# Side-chain swaps in a minibinder against succinate dehydrogenase assembly factor 2

The target is succinate dehydrogenase assembly factor 2 from *Leeia*.

Target sequence: MSDFDRIRWRSRRGLLELDIILERFLINEWHGLSLEEQAIYVEILEETDNDLLDMLNGRTDTQVAHWVPMIERLRKA

Starting minibinder: MKEALRKARRLLKKYRGLFSEETVEDIESFLDIAERASENVPAYRPFYYAWVLELIQQLEREAKKASQ

Folding the sequences together gives this model.
């Protein structure tokens, strides 16, 4: 079972709009991420579903400076 | 969906020795989430059903590799 397979299951959170965004990002971009970028994605998954969806829809900005590039990539996915 | 969930859980129980405990926990959590989401919002069911079927195929593939 690959790291990609594990992270896909962890990205299925039960809020469908969010789950679709995360799935699309993982399929298209995960394998091009550095290990550091992959670790930042894993950190971002610790947010609550609604807070993360608000950030990805542009309703709120992240307070964590090193997440900003990843949030921008997720918004464009 | 009920049959797909039962099959996925059966396969996981049978083949859990092939995976780390973290992987097993991630799969179990996903199956619980898929079940609850499908029950709570019927419109979500086709999406989570498709993802459960994908998991079943993945578990079967891993089991086949282990038997080689």
């Amino acid at each position: 079972m690959s790291d990609f397979d594990r992270i896909r299951w962890r990205s299925r959170r039960g809020l469908l709009e969010l789950d679709i965004i995360l799935e699309r990002f993982l399929i298209n971009e995960w394998h091009g991420l550095s290990l550091e970028e992959q670790a930042i994605y894993v950190e971002i998954l610790e947010e609550t579903d609604n807070d993360l969806l608000d950030m990805l829809n542009g309703r709120t900005d992240t307070q964590v400076a090193h997440w900003v590039p990843m949030i921008e990539r997720l918004r464009k996915a | 969906m009920k049959e797909a969930l039962r099959k996925a859980r059966r396969l996981l129980k049978k083949y859990r020795g092939l995976f780390s405990e973290e992987t097993v926990e991630d799969i179990e959590s996903f199956l619980d989430i898929a079940e609850r989401a499908s029950e709570n919002v019927p419109a979500y069911r086709p999406f989570y059903y498709a993802w459960v079927l994908e998991l079943i195929q993945q578990l079967e593939r891993e089991a086949k590799k282990a038997s080689q």

Every structure and binding outcome described here is a computational prediction, not a measurement.

## Trial 1: Ile33Thr

Q: Binder Ile33, in helix 2, rests against target Arg13. What does a smaller, more polar threonine do here?

A: Computed binding is essentially unchanged. Thr33 only grazes target Arg12, Arg13 and Gly14, suggesting that isoleucine's contact is dispensable in this setting. The starting design remains the parent, the best design so far.

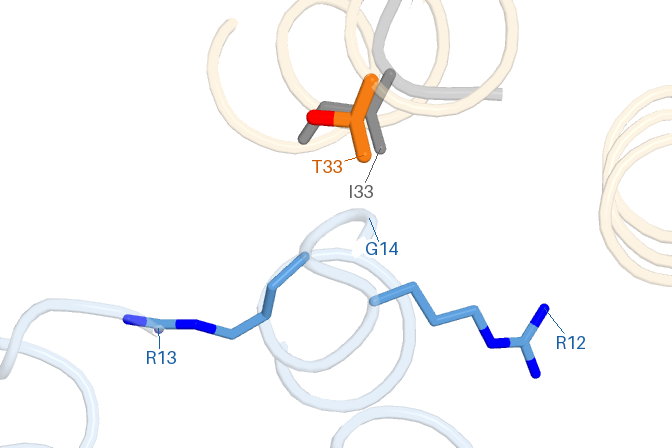
Ile33Thr, with the old side chain in gray, the new one in orange, and target Arg12, Arg13 and Gly14 in blue. Only one of the repeated predictions is pictured each time, with dashes for its possible hydrogen bonds; the text follows the consensus of the predictions, so the two can differ.

## Trial 2: Gln58Asn

Q: In helix 3, binder Gln58 touches target Met1 and hydrogen-bonds to target Asp5. What follows from shortening it to asparagine?

A: A large predicted gain makes this the new parent. Asn58 leaves Met1 and hydrogen-bonds to both Asp5 and Trp9 of the target. Binder Glu54 gains contact with Trp9, and binder Glu62 with Met1. The shorter amide probably sits better beside the tryptophan ring.

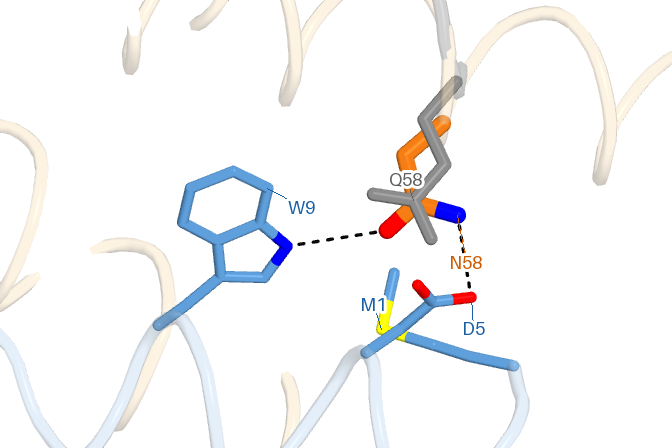
Gln58Asn with target Met1, Asp5 and Trp9.

## Trial 3: Glu22Arg

Q: Binder Glu22, in helix 2, forms salt bridges with target Arg6 and Arg10. How does reversing its charge fare?

A: The variant ranks worse and is dropped. Both bridges disappear and Arg22 lies near target Arg10, so repulsion likely replaces attraction.

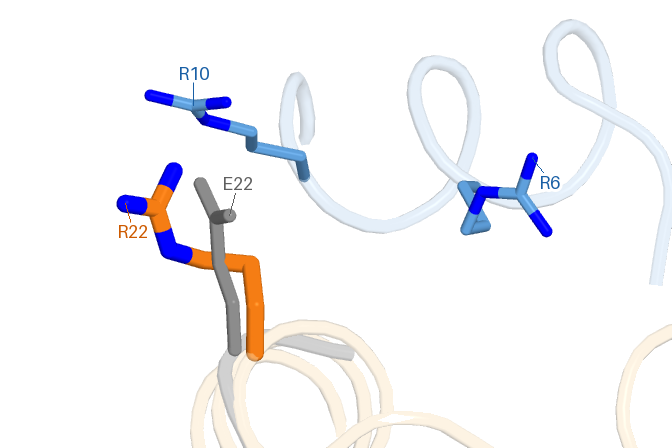
Glu22Arg with target Arg6 and Arg10.

## Trial 4: Phe30Met

Q: Binder Phe30, in helix 2, lies against target Trp9 and Arg12. What happens with methionine?

A: Computed binding goes down sharply, and Phe30 stays. The variant cannot be placed reliably on the target. A flexible chain may be a poor substitute for a flat ring against these side chains.

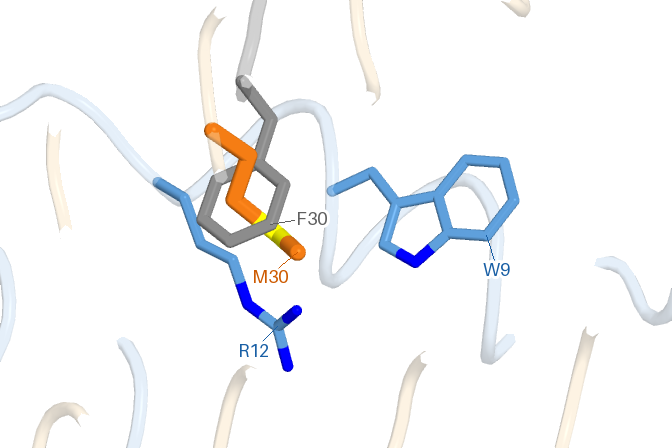
Phe30Met with target Trp9 and Arg12.

## Trial 5: Glu62Asp

Q: Binder Glu62, in helix 3, touches target Met1 and hydrogen-bonds to its backbone, close to the like-charged target Asp5. What does a shorter acid do?

A: The swap is predicted to strengthen binding and is carried forward. Asp62 keeps both Met1 interactions and no longer crowds Asp5, which plausibly eases repulsion. Binder Trp51 gains contact with target Trp9, although binder Asn58 loses its hydrogen bond to Asp5.

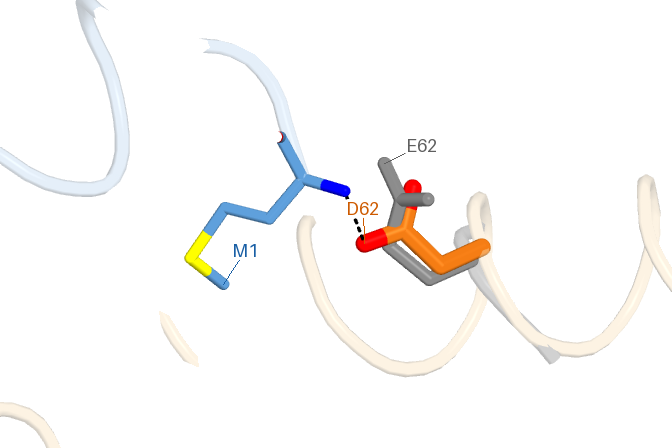
Glu62Asp with target Met1.

## Trial 6: Ile33Thr

Q: Binder Ile33 still touches target Arg13. How does threonine fare in a parent carrying Asn58 and Asp62?

A: This time there is a large predicted loss, and the parent stands. Thr33 keeps the Arg13 contact, but distant binder Asn58 loses its hydrogen bond to target Trp9. The local contacts do not explain the drop.

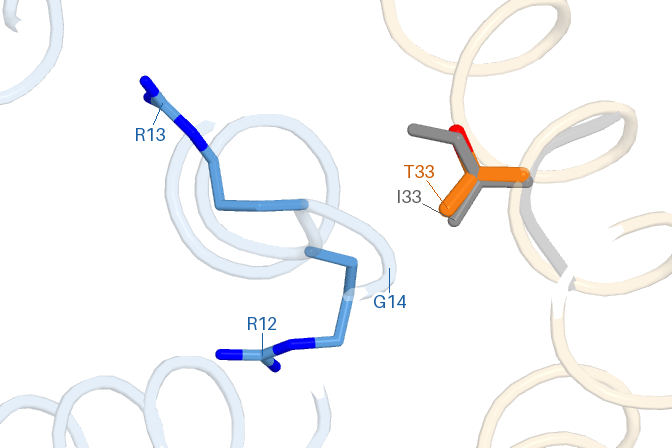
Ile33Thr with target Arg12, Arg13 and Gly14.

## Trial 7: Asp26Ile

Q: Binder Asp26, in helix 2, makes a salt bridge with target Arg6 and touches target Arg10. What does nonpolar isoleucine do?

A: It is predicted to destabilize the complex greatly and is not kept. Ile26 meets target Trp9 and Arg10, but the bridge is gone, along with contacts from binder Phe47, Asn58 and Asp62 to target Ile20, Asp5 and Met1, respectively. In this parent, the new packing apparently cannot cover those losses.

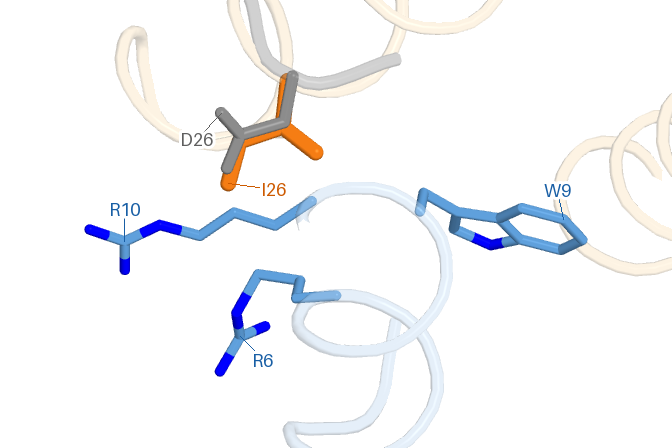
Asp26Ile with target Arg6, Trp9 and Arg10.

## Trial 8: Asp62Leu

Q: Binder Asp62 touches target Met1 and hydrogen-bonds to its backbone. How does similarly shaped but nonpolar leucine compare?

A: It ranks far worse, so Asp62 stays. Leu62 still touches Met1, but its side chain cannot hydrogen-bond, and binder Asn58 loses its hold on target Asp5 and Trp9. The acid may anchor this end of helix 3.

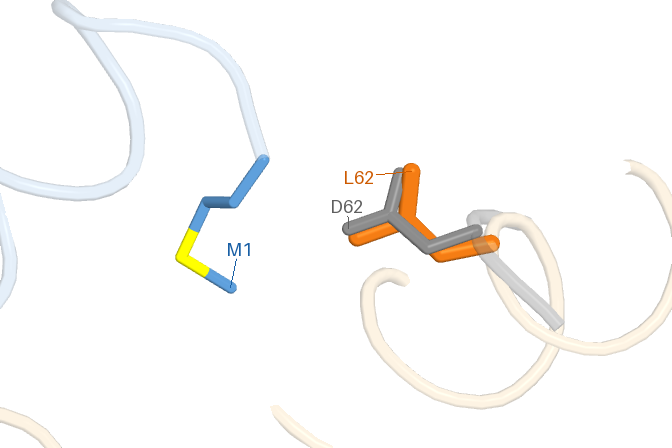
Asp62Leu with target Met1.

## Trial 9: Asp26Ile and Ile33Thr

Q: Binder Asp26 pairs with target Arg6 and touches target Arg10, while binder Ile33 meets target Arg13. What happens when both are swapped together?

A: Computed binding goes up, and both swaps enter the parent. Ile26 lies against target Trp9 and Arg10, and Thr33 against Arg13. Binder Ala37 and Tyr44 newly reach target Gly14 and Leu15, respectively, while binder Asp62 keeps only its hydrogen bond to target Met1.

Each swap alone gives a large predicted loss in the same parent, so the gain belongs to the pair. Together they may let the binder settle closer to the target's Arg12–Leu15 loop.

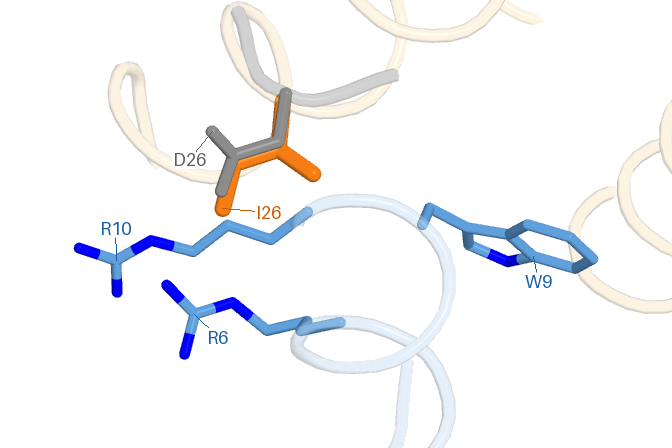
Asp26Ile with target Arg6, Trp9 and Arg10.

## Trial 10: Ala37Trp

Q: Binder Ala37, in helix 2, sits against target Gly14. What does a much larger tryptophan do?

A: The swap is predicted to weaken binding severely and is discarded. No dependable arrangement of the complex emerges, perhaps because the ring has no room so near the target's backbone.

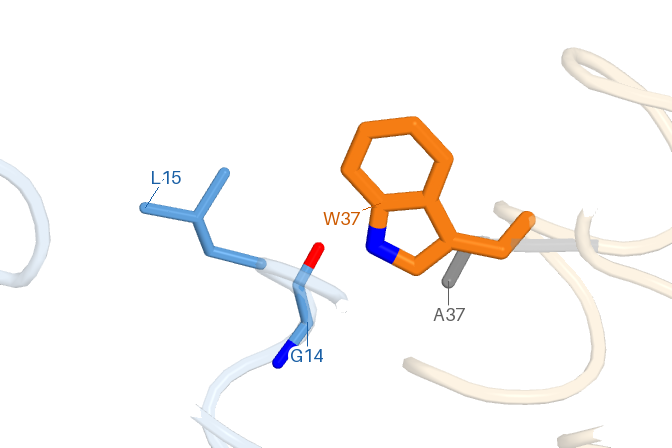
Ala37Trp with target Gly14 and Leu15.

## Trial 11: Tyr48His

Q: Binder Tyr48, in helix 3, contacts target Gly14 and Leu16 and hydrogen-bonds to target Asp19. How does histidine fare?

A: The predicted loss is large, and Tyr48 stays. His48 merely brushes Gly14 and Asp19. Binder Trp51 loses Leu16, and binder Asn58 its bond to target Trp9. Histidine is probably too short to supply both tyrosine's packing and its hydrogen bond.

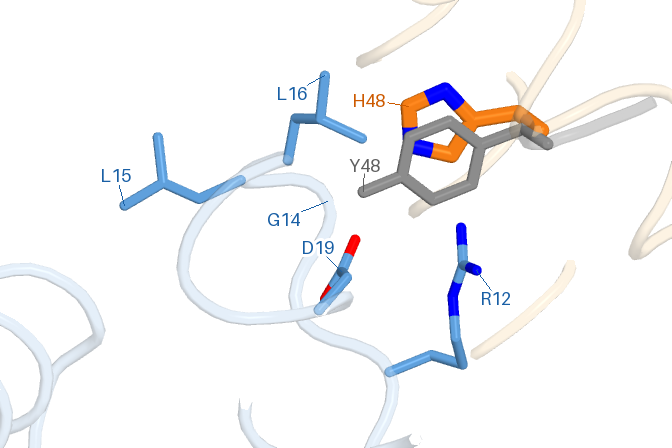
Tyr48His with target Gly14, Leu16 and Asp19.

## Trial 12: Asp62Phe

Q: Binder Asp62 hydrogen-bonds to the backbone of target Met1. What follows from placing an aromatic ring here?

A: The variant ranks far below the parent and is dropped. Its binding geometry is uncertain, but losing the polar anchor is a plausible cause, as with leucine.

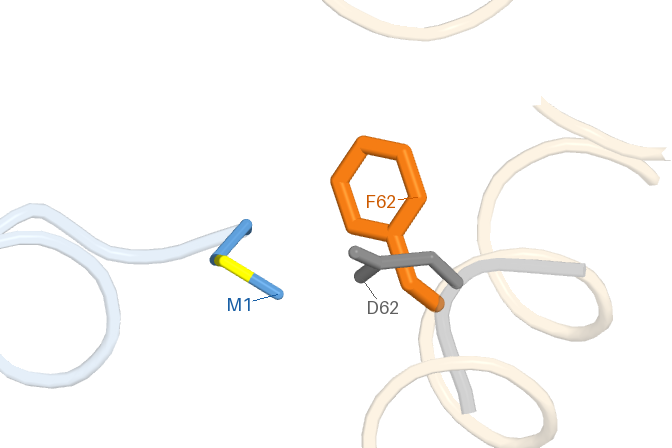
Asp62Phe, laid onto the earlier design's pose, with target Met1.

## Trial 13: Tyr49Lys

Q: Binder Tyr49, in helix 3, has no lasting contact with the target. What does lysine do here?

A: Computed binding holds about level, and the parent is retained. Lys49 also makes no consistent contact, which likely explains the tolerance.

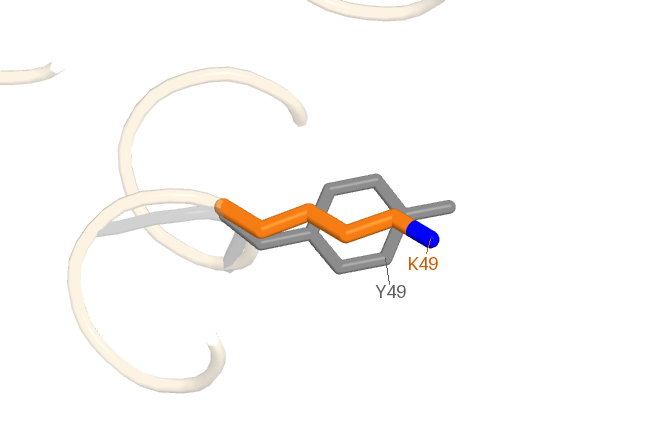
Tyr49Lys, with no target residue near enough to draw.

## Trial 14: Arg36Glu

Q: Binder Arg36, in helix 2, just skims target Arg13. What happens when its charge turns negative?

A: Computed binding goes down steeply, so Arg36 stays. Glu36 forms no stable pairing with Arg13. Binder Arg61 gains a salt bridge with target Asp5, but binder Ala37 and Tyr44 lose target Gly14 and Leu15. The swap may disturb the fit against that loop indirectly.

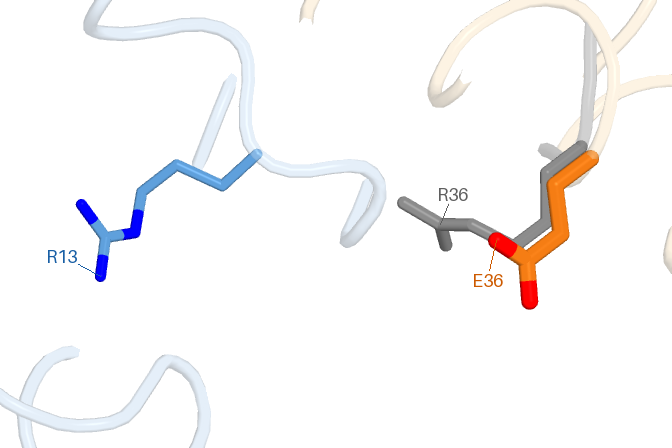
Arg36Glu with target Arg13.

## Trial 15: Asp62Thr

Q: Binder Asp62 holds the target's Met1 backbone through a hydrogen bond. How does polar but uncharged threonine compare?

A: It is predicted to destabilize the complex markedly and is set aside. The model is too uncertain to assign contacts. Polarity alone seems insufficient where a carboxylate serves.

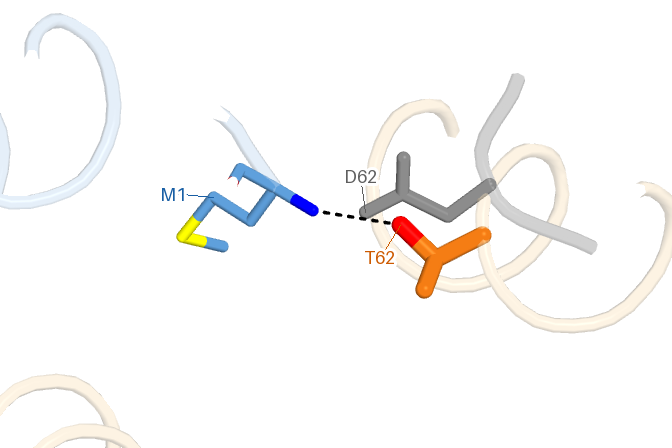
Asp62Thr with target Met1.

## Trial 16: Thr23Tyr

Q: Binder Thr23, in helix 2, touches target Arg6. What does a bulkier tyrosine do?

A: It ranks much worse, leaving the parent unchanged. Tyr23 contacts target Met1 instead. Binder Ile26 picks up Arg6 and binder Arg61 pairs with target Asp5, but binder Asn58 loses its hydrogen bond to target Trp9. The ring may nudge the interface out of alignment.

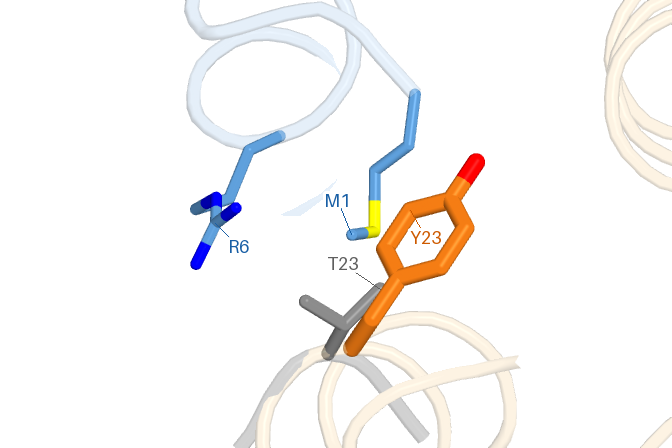
Thr23Tyr with target Met1 and Arg6.

## Trial 17: Phe30Ile

Q: Binder Phe30 still rests on target Trp9 and Arg12. How does branched isoleucine fare?

A: A large predicted loss keeps Phe30 in place. As with methionine, no trustworthy pose is found, suggesting that the site needs the ring's size or shape as well as its hydrophobicity.

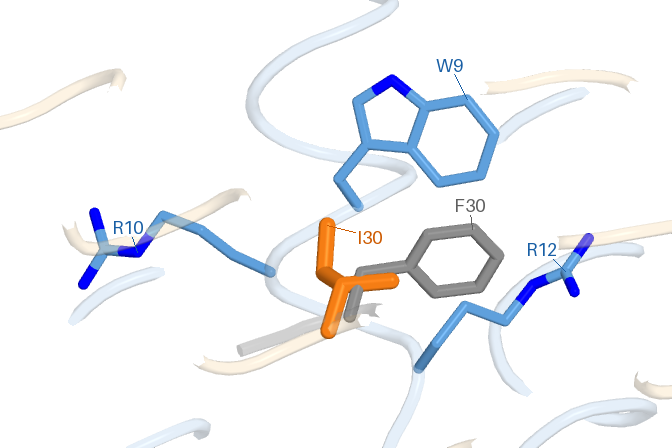
Phe30Ile with target Trp9, Arg10 and Arg12.

## The resulting design

The best design carries Asp26Ile, Ile33Thr, Gln58Asn and Glu62Asp. It ranks far better than the start, and its interface is predicted with confidence.

Final sequence: MKEALRKARRLLKKYRGLFSEETVEIIESFLDTAERASENVPAYRPFYYAWVLELIQNLERDAKKASQ

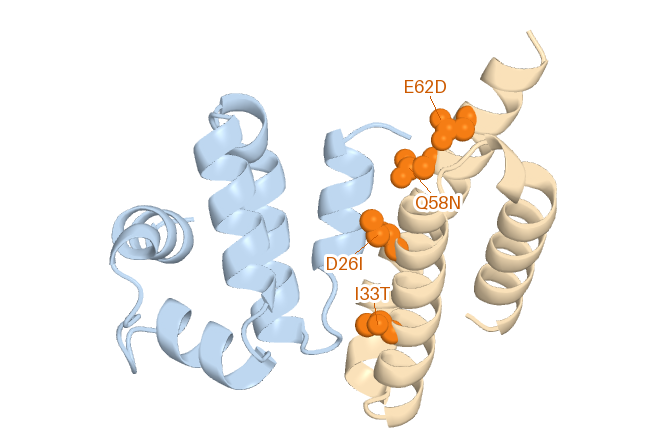
The whole final complex, with the target pale blue, the binder pale orange and the side chains that differ from the start as orange spheres.

## What this target wants from a binder

The predictions favor a largely aromatic core. Binder Ile26, Phe30, Trp51 and Leu55 gather around target Trp9, while binder Tyr44, Phe47, Tyr48 and Trp51 cover target Leu16. Swaps support phenylalanine at binder position 30 and tyrosine at 48, where it also hydrogen-bonds to target Asp19. The other aromatic positions in this core are untested.

At the edge, the predictions favor short polar side chains: binder Asn58 for target Trp9, and binder Asp62 for the target's Met1 backbone. Binder Glu54 adds a salt bridge with target Arg8. Binder Ile26 and Thr33 are favored only as a pair, a reminder that a swap's value depends on its setting.

The predictions argue against bulky rings at binder positions 23 and 37, charge reversal at 22 and 36, and uncharged replacements at 62.